The target is a DUF6415 family natural product biosynthesis protein from unclassified Streptomyces.

Target sequence: MTATPRAPRPEPHQVEQWKPPLPAERLAHIARLMREVRPLDEILDDTGDVLGNQAPPESEFEKIADRLRGDLKRLVSIALAAENTDGQVAALVERAGALRSEDLPGDYRTALGYLRRMAGVTHDLLERLAETGTVKEVA

Starting minibinder: MSREEQREEFIRQLREIASQIVEAGGRGDDRKLLYAIRKFLELKRKIKRAGQEEALELAEYYISVFLSYA

A model of the two together, with the target as the first chain:
């Protein structure tokens, strides 16, 4: 990395290909750990799109619903594969199943409420899986 | 803070945390490495919420570089 500030510019010659100064095995290890963390970050991003202060545009509701359904499917799969016996996890998995089986409502207010419930269950399931040790936390 | 100043601050922070990832990875300090990775991804989410698209492109570039290794 250079000490000189560089203004980000979308040009054909983007930022010079950066190569971290590490042996290949260290770089592979960073990649592996990032691959483990990144799916959880994407889930947090999806829930944040819905649970934030501003509602998402109605034109994005279907796309967001599809992402949250995929997120719930992933978290449920993780919980089942780990044989997590926590009662709160079991309740959240059941709610996730019910929400995933519903179609996105056509009415704006009802559809937004559905998205918020889906995002809430997604967030709570991720949080409880972390609390019960099924997904890794970083300290 | 102006939009330009916010962007420059985000870029500075991205570079700093990317350096922390490299440093922790080089030492084999997995606790610091995971912490730095989480901080980087948290910053990316903040940049997205702020609508700072050029800084977001840089964040995604760093992620793609780290993920490019076997």
């Amino acid at each position: 990395m250079t000490a000189t500030p560089r203004a980000p510019r979308p040009e054909p010659h983007q930022v010079e290909q950066w190569k971290p100064p590490l042996p290949a095995e260290r770089l592979a290890h960073i990649a592996r750990l990032m691959r483990e963390v990144r799916p959880l970050d994407e889930i947090l991003d999806d829930t944040g799109d819905v649970l934030g202060n501003q509602a998402p545009p109605e034109s994005e509701f279907e796309k967001i619903a599809d992402r949250l359904r995929g997120d719930l499917k992933r978290l449920v799969s993780i919980a089942l594969a780990a044989e997590n016996t926590d009662g709160q996890v079991a309740a959240l998995v059941e709610r996730a199943g019910a929400l995933r089986s519903e179609d996105l409502p056509g009415d704006y207010r009802t559809a937004l409420g559905y998205l918020r419930r889906m995002a809430g269950v997604t967030h709570d399931l991720l949080e409880r899986l972390a609390e019960t040790g099924t997904v890794k936390e970083v300290a | 803070m102006s939009r330009e100043e916010q962007r420059e601050e985000f870029i500075r922070q991205l570079r700093e945390i990317a350096s922390q990832i490299v440093e922790a990875g080089g030492r084999g300090d997995d606790r610091k490495l995971l912490y730095a990775i989480r901080k980087f991804l948290e910053l990316k989410r903040k940049i997205k919420r702020a609508g700072q698209e050029e800084a977001l492109e840089l964040a995604e570039y760093y992620i793609s570089v780290f993920l490019s290794y076997a």

Every structure and every verdict on binding here comes from prediction, and none has been measured.

The first variant, R15F/E54Q, leaves the modelled interaction about as strong as before. On the binder's first helix, R15 only grazes target R6, and phenylalanine only grazes target P5. Position 54 has no lasting contact either way. The starting design remains the template, the best design so far, on which each new variant is built.

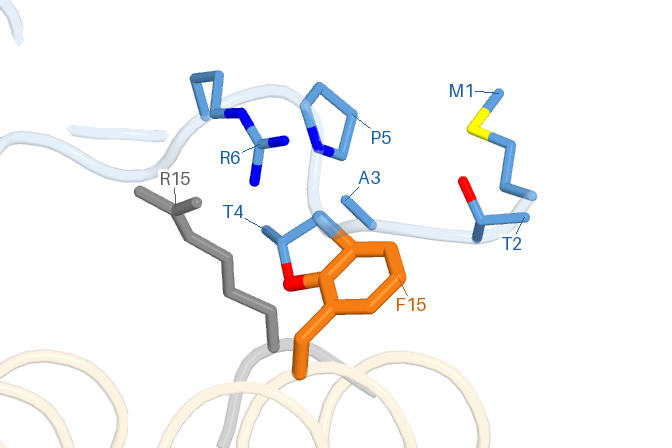
R15F beside target P5 and R6, with the old side chain in gray, the new one in orange and the target's residues in blue. Each close-up shows one of several predicted models, with close polar atoms joined by dashes; the text follows the consensus of the predictions, so the two can differ.

I21L/I37V/R45L/Y69V brings a large predicted loss. The binder shifts, and its second helix gives up the salt bridges from R45 and K44 to target D41 and from K48 to target D49. Leucine at 45 still touches target D45 but offers it no opposite charge. Near the binder's end, V69 keeps target L27 and loses the tyrosine's contacts with P20 and R35. Any of these changes could contribute.

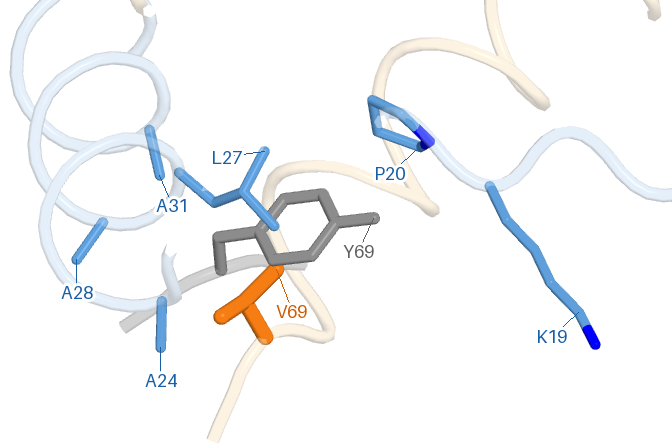
Y69V with target P20 and L27.

R27K/L33H/Y62E/Y69F underperforms badly in silico. The variant cannot be placed on the target with confidence, so its contacts are unknown. In the template, binder L33 rests on target I30 and L33, and binder Y62 on target W18. Putting polar side chains against both greasy surfaces may be too much at once.

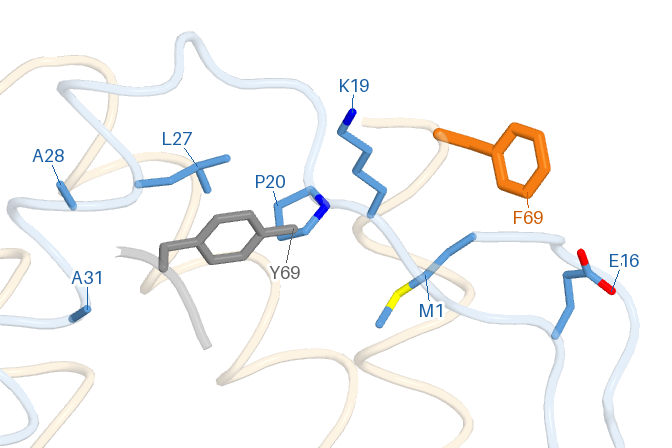
Y69F laid onto the template's pose, near target K19, P20 and L27.

With R31K/E42Y/K48T/Y62L, the modelled interaction gets weaker. Binder K48 pairs with the target's acidic D45 and D49, and the short, neutral threonine reaches neither. The bridge from binder K44 to target D41 also goes. L62 still leans on target W18, and positions 31 and 42 have little or no contact, so the lost charge pairs are the likeliest cause.

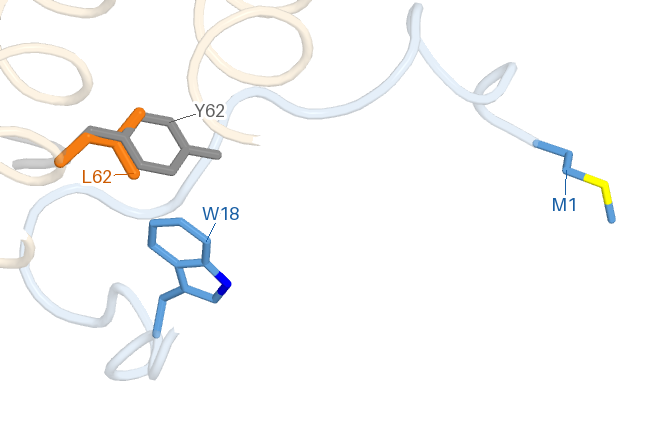
Y62L next to target W18.

I11V/Y61F comes out level with the template by the score. Binder position 11 makes no stable contact. On the third helix, removing the hydroxyl of Y61 ends its hydrogen bonds to the backbone of target E16 and W18, while the ring stays on V15. Those bonds appear dispensable, perhaps because water can replace them.

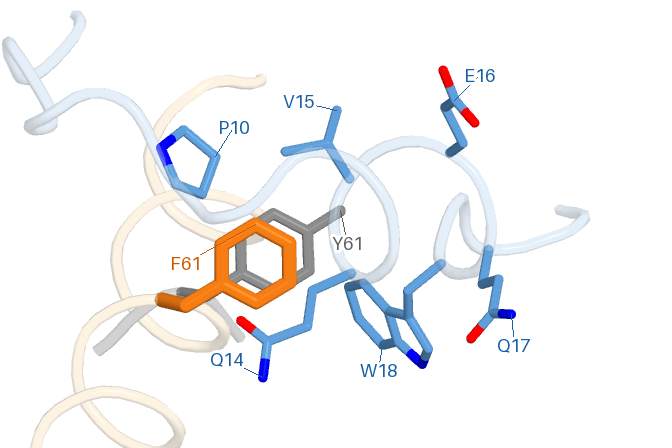
Y61F among target V15, E16 and W18.

V22A/L33E/R45I/E54K is predicted to destabilize the complex. Binder V22 sits against target W18, P21 and L22, whereas the smaller alanine touches only W18. Isoleucine at 45 cannot form arginine's salt bridge to target D41, and binder K44 loses its own. The new E33 hydrogen-bonds to target H29, though binder D30 lets go of that histidine. Thinner packing and missing charge pairs could both matter.

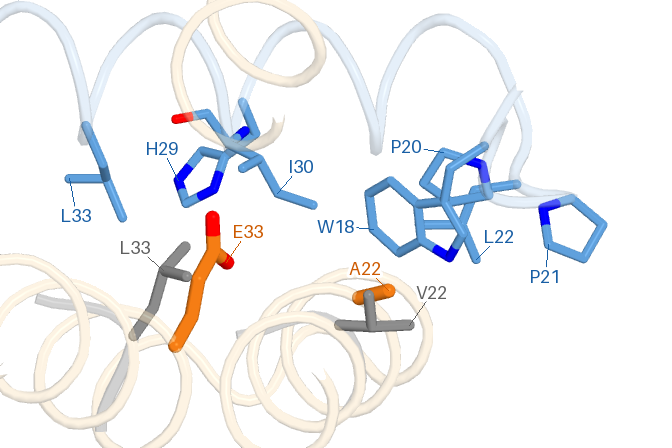
V22A and L33E with target W18, P21, L22, H29 and I30.

For L41A/Y69R, the result is a predicted loss. In the middle of the binder's second helix, L41 covers target V37, R38 and D41, and alanine retains only D41. Meanwhile R69 brings a positive charge close to target K19 and gives up P20. Both the gap and the repulsion look unfavorable, and this variant cannot separate them.

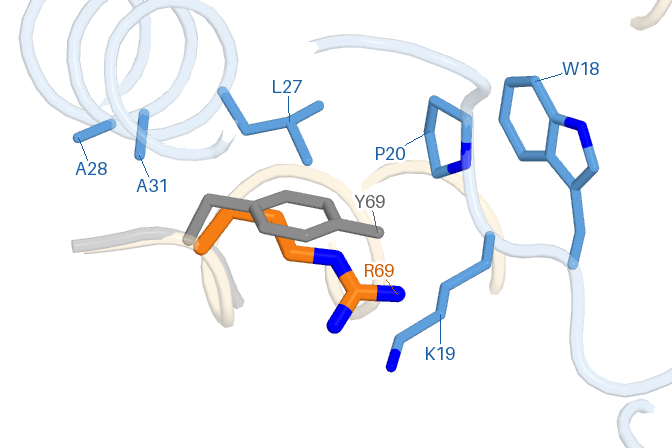
Y69R near target K19, P20 and L27.

R31E/L41Y outperforms the template in silico. Tyrosine at 41 keeps the leucine's contacts with target V37, R38 and D41, then reaches on to M34, packing against it and hydrogen-bonding to its backbone. A broad ring with a polar tip seems well suited to this partly greasy, partly charged surface. Binder position 31 has no persistent contact, so Y41 is the probable source, although it is not tested alone. Both mutations enter the template.

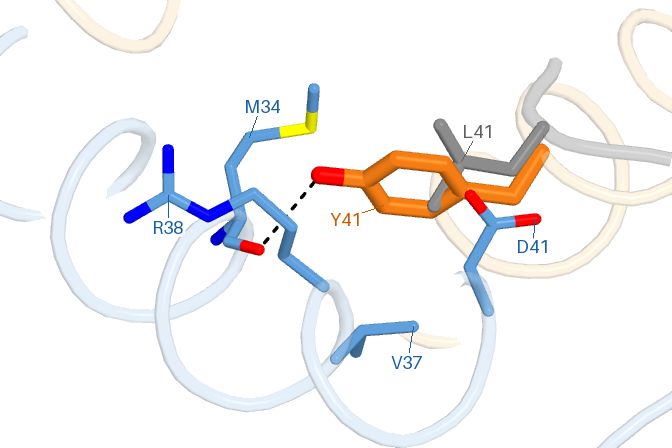
L41Y against target M34, V37, R38 and D41.

G26D/E42W/K48H/Y69F makes the modelled interaction much weaker. Histidine, shorter than lysine and mostly uncharged, abandons the bridges from position 48 to target D45 and D49. F69 holds target P20 and L27, but its backbone no longer bonds to R35. Binder D26 gains contacts with target L22 and R26, and W42 stays on target A139, without making up the difference. The contacts do not fully explain a drop this large.

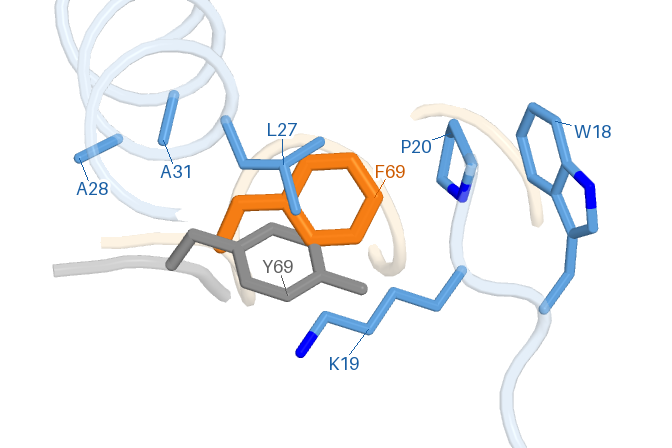
Y69F beside target P20 and L27.

Y69Q/A70S gives neither a predicted gain nor a loss. Glutamine keeps target L27 while dropping P20 and the hydrogen bond to R35, and binder position 70 still just brushes the target. Binder R38 picks up packing on target E137 and V138, which may compensate. Even so, the result suggests that losing the tyrosine's contacts cannot alone explain the earlier declines.

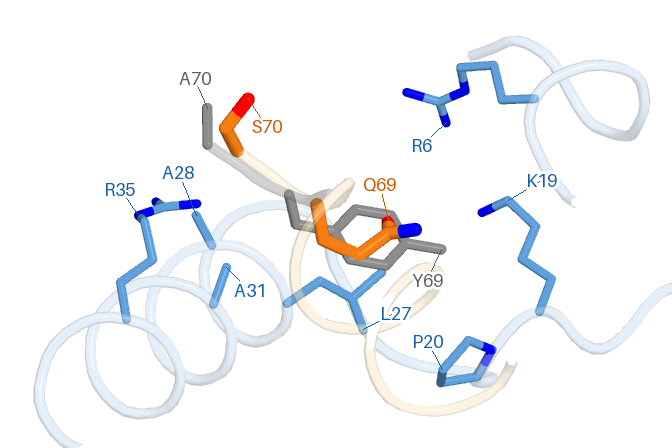
Y69Q and A70S with target P20, L27, A28 and R35.

R38I/E42K/I47A/E60K is predicted to stabilize the complex. Binder R38 hydrogen-bonds to the backbone of target E137 but sits near the like-charged K136. Isoleucine removes that charge and packs on target V37 and V138. Binder L34 now meets target K136, and binder R45 bonds to the backbone of V138. Position 42 stays on target A139, while 47 and 60 make no lasting contact. A better fit to the target's tail is a plausible reason, though no mutation is isolated. All four are carried into the template.

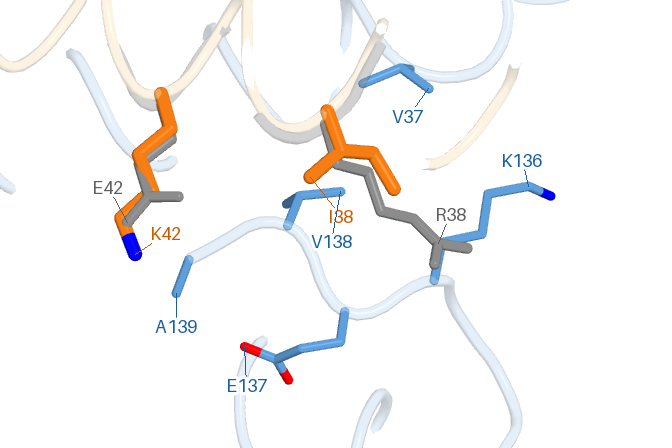
R38I and E42K by target V37, K136, V138 and A139.

I37E/R49K is far inferior by the score. Binder I37 nestles among target L33, M34 and V37. Glutamate finds a hydrogen bond to the M34 backbone, but loses V37 and puts a charge in hydrophobic surroundings, while binder Y41 loses its bond to that backbone. K49 keeps the positive charge of R49 yet none of its contacts, including the bridges to target D45 and D49. Arginine's longer reach may matter here.

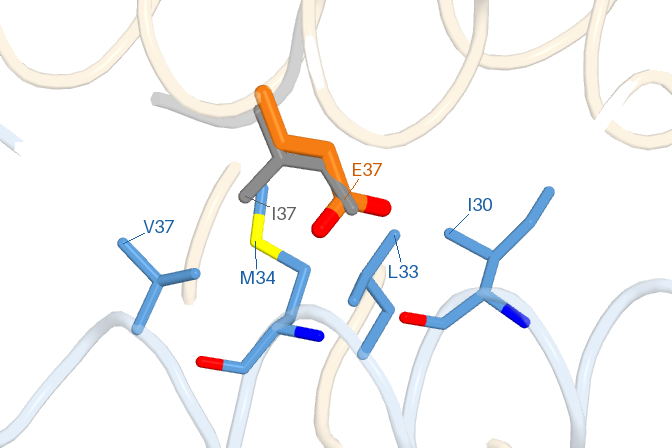
I37E amid target L33, M34 and V37.

After E4R/L58I, predicted binding is essentially unchanged. Binder position 4 stays clear of the target, I58 picks up target P10, and binder E8 forms a salt bridge with target R9. Extra contacts with this proline-rich, probably flexible start of the target seem to be worth little.

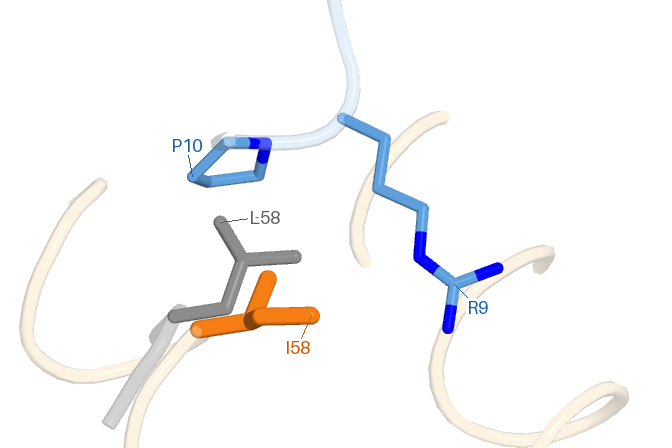
L58I near target R9 and P10.

I37N/F66K produces a steep predicted loss, and the model finds no reliable placement for the binder. In the template, binder F66 lies against target W18, I30 and M34, and binder I37 shares M34 from the neighboring helix. Making both residues polar probably dismantles the hydrophobic center of the interface.

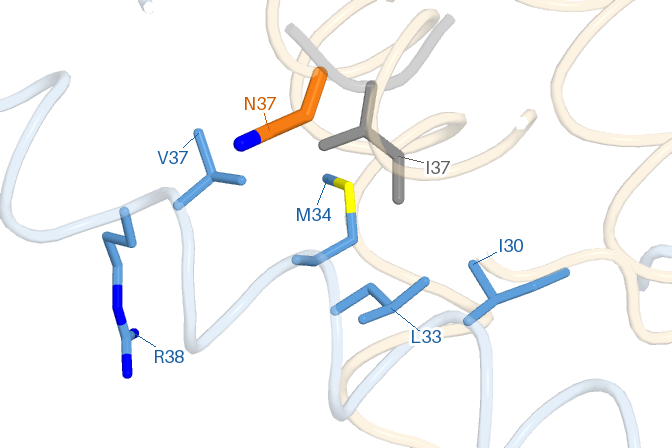
I37N laid onto the template's pose, with target L33, M34 and V37.

L34V/Y41G/Y62F/L67M underperforms in silico. Three of the swaps are mild: V34 keeps target K136, F62 keeps target W18, and M67 reproduces the leucine's contacts with target M34, R35 and R38. Glycine at 41, however, forfeits nearly all the tyrosine's packing along with its hydrogen bond, and it is a poor helix former. That makes it the main suspect.

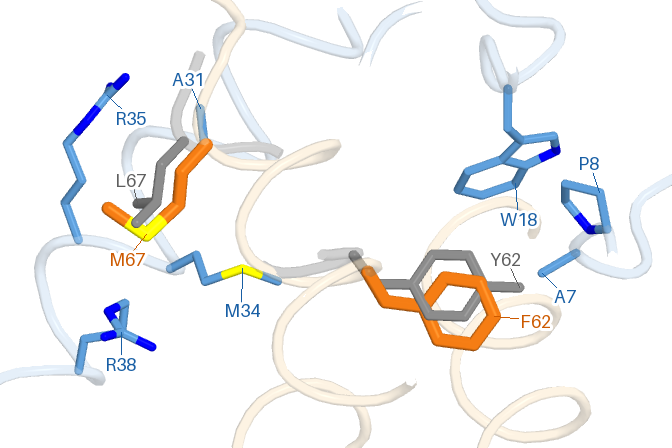
L67M and Y62F with target W18, M34, R35 and R38.

Under G26S/I37L/Y41H/K44Y, the modelled interaction weakens sharply. H41 touches target V37 and P39 but loses M34, R38 and D41, and the neutral Y44 cannot keep lysine's bridge to target D41. The binder moves, and its L34, I38 and K42 come away from the target's tail. Since L37 retains the isoleucine's partners and S26 scarcely meets the target, positions 41 and 44 look more responsible.

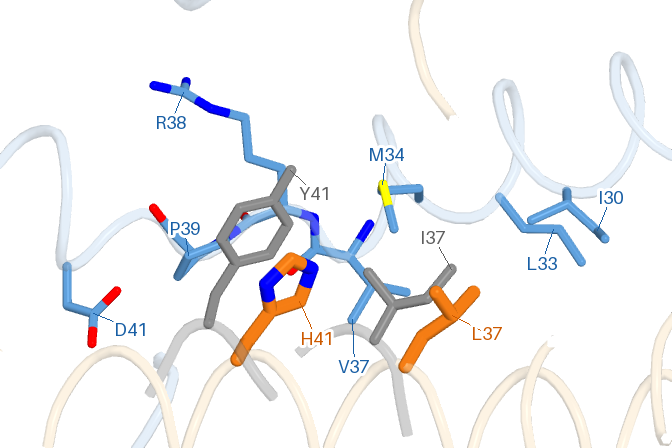
Y41H and I37L by target L33, M34, V37, P39 and D41.

I21L/L33E ties with the template in silico. Both binder positions still pack on target I30. E33 gives up target L33 but gains a salt bridge to R26 and a hydrogen bond to H29, so this spot apparently can trade greasy contact for polar partners. Each mutation appeared earlier in a weaker variant, and this result points toward their companions as the cause.

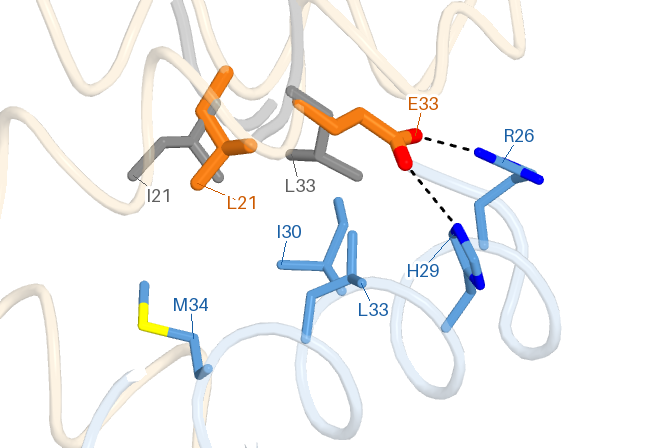
L33E and I21L with target R26, H29, I30 and L33.

I21F/V22A/L33V/V65L is predicted to destabilize the complex severely. F21 moves from target I30 to M34, and the shorter V33 also loses I30. Binder A22 lets go of target L22, and L65 of target P20. Every replacement is hydrophobic, which suggests that shape matters as much as greasiness on this surface.

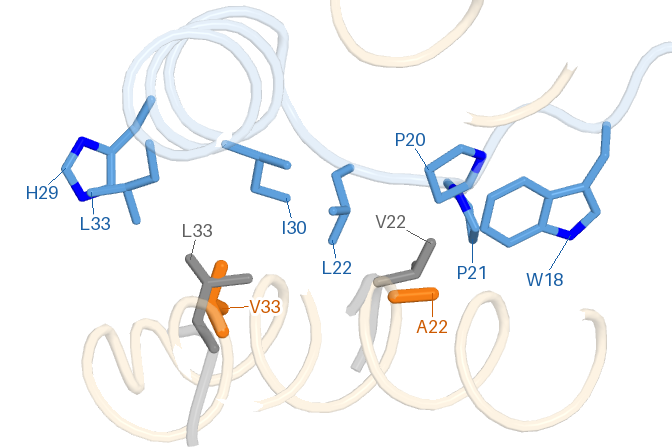
V22A and L33V with target W18, L22, I30 and L33.

R7H/E54K makes no real difference by the score. Binder position 7 has no stable contact before or after, and position 54 loses only a glancing touch on target P10. Even a charge reversal seems to be tolerated this far from the center of the interface.

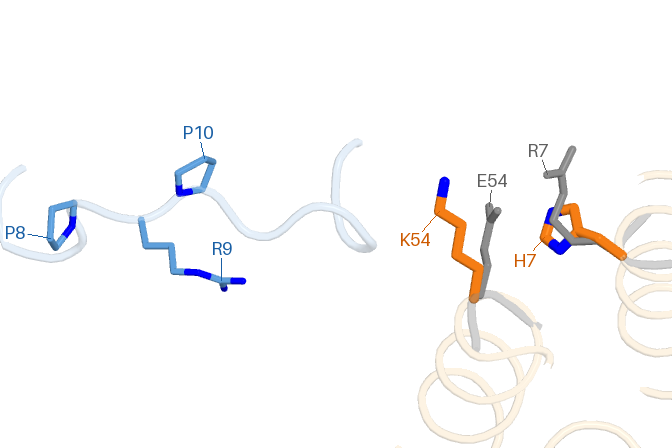
E54K and R7H, with target P8, R9 and P10.

The best design overall carries R31E/R38I/L41Y/E42K/I47A/E60K. It is far superior to the start by the score, and its interface is predicted with confidence.

Final minibinder: MSREEQREEFIRQLREIASQIVEAGGRGDDEKLLYAIIKFYKLKRKAKRAGQEEALELAKYYISVFLSYA

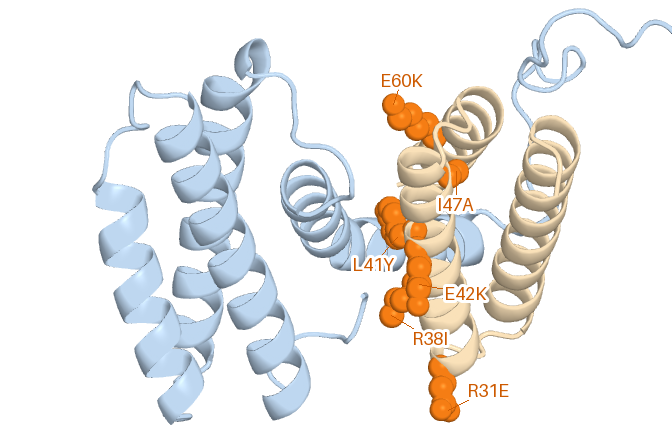
The whole final complex, with the target in pale blue, the binder in pale orange and the side chains that differ from the start as orange spheres.

The predictions favor a binder that closely covers the target's hydrophobic surface at W18, I30, L33, M34 and V37. Binder I37 and F66 sit at its center, supported by I21, V22, Y62, V65 and L67. Beside them, the preferred combination is tyrosine at 41, which packs broadly and bonds to the backbone of target M34, and isoleucine at 38, against target V37 and V138. Further along, the target's acidic D41, D45 and D49 favor long, positive side chains at binder positions 44, 45, 48 and 49.

Most of these lessons come from combined mutations, so they are firmer for regions than for single residues. The predictions argue against polar residues in the hydrophobic center, small side chains at binder positions 22 and 41, neutral replacements along the basic stretch, and positive charges near target K19 or K136. They leave room for glutamate at binder position 33, phenylalanine at 61 and glutamine at 69, and show little reward for extra contacts with the start of the target's chain.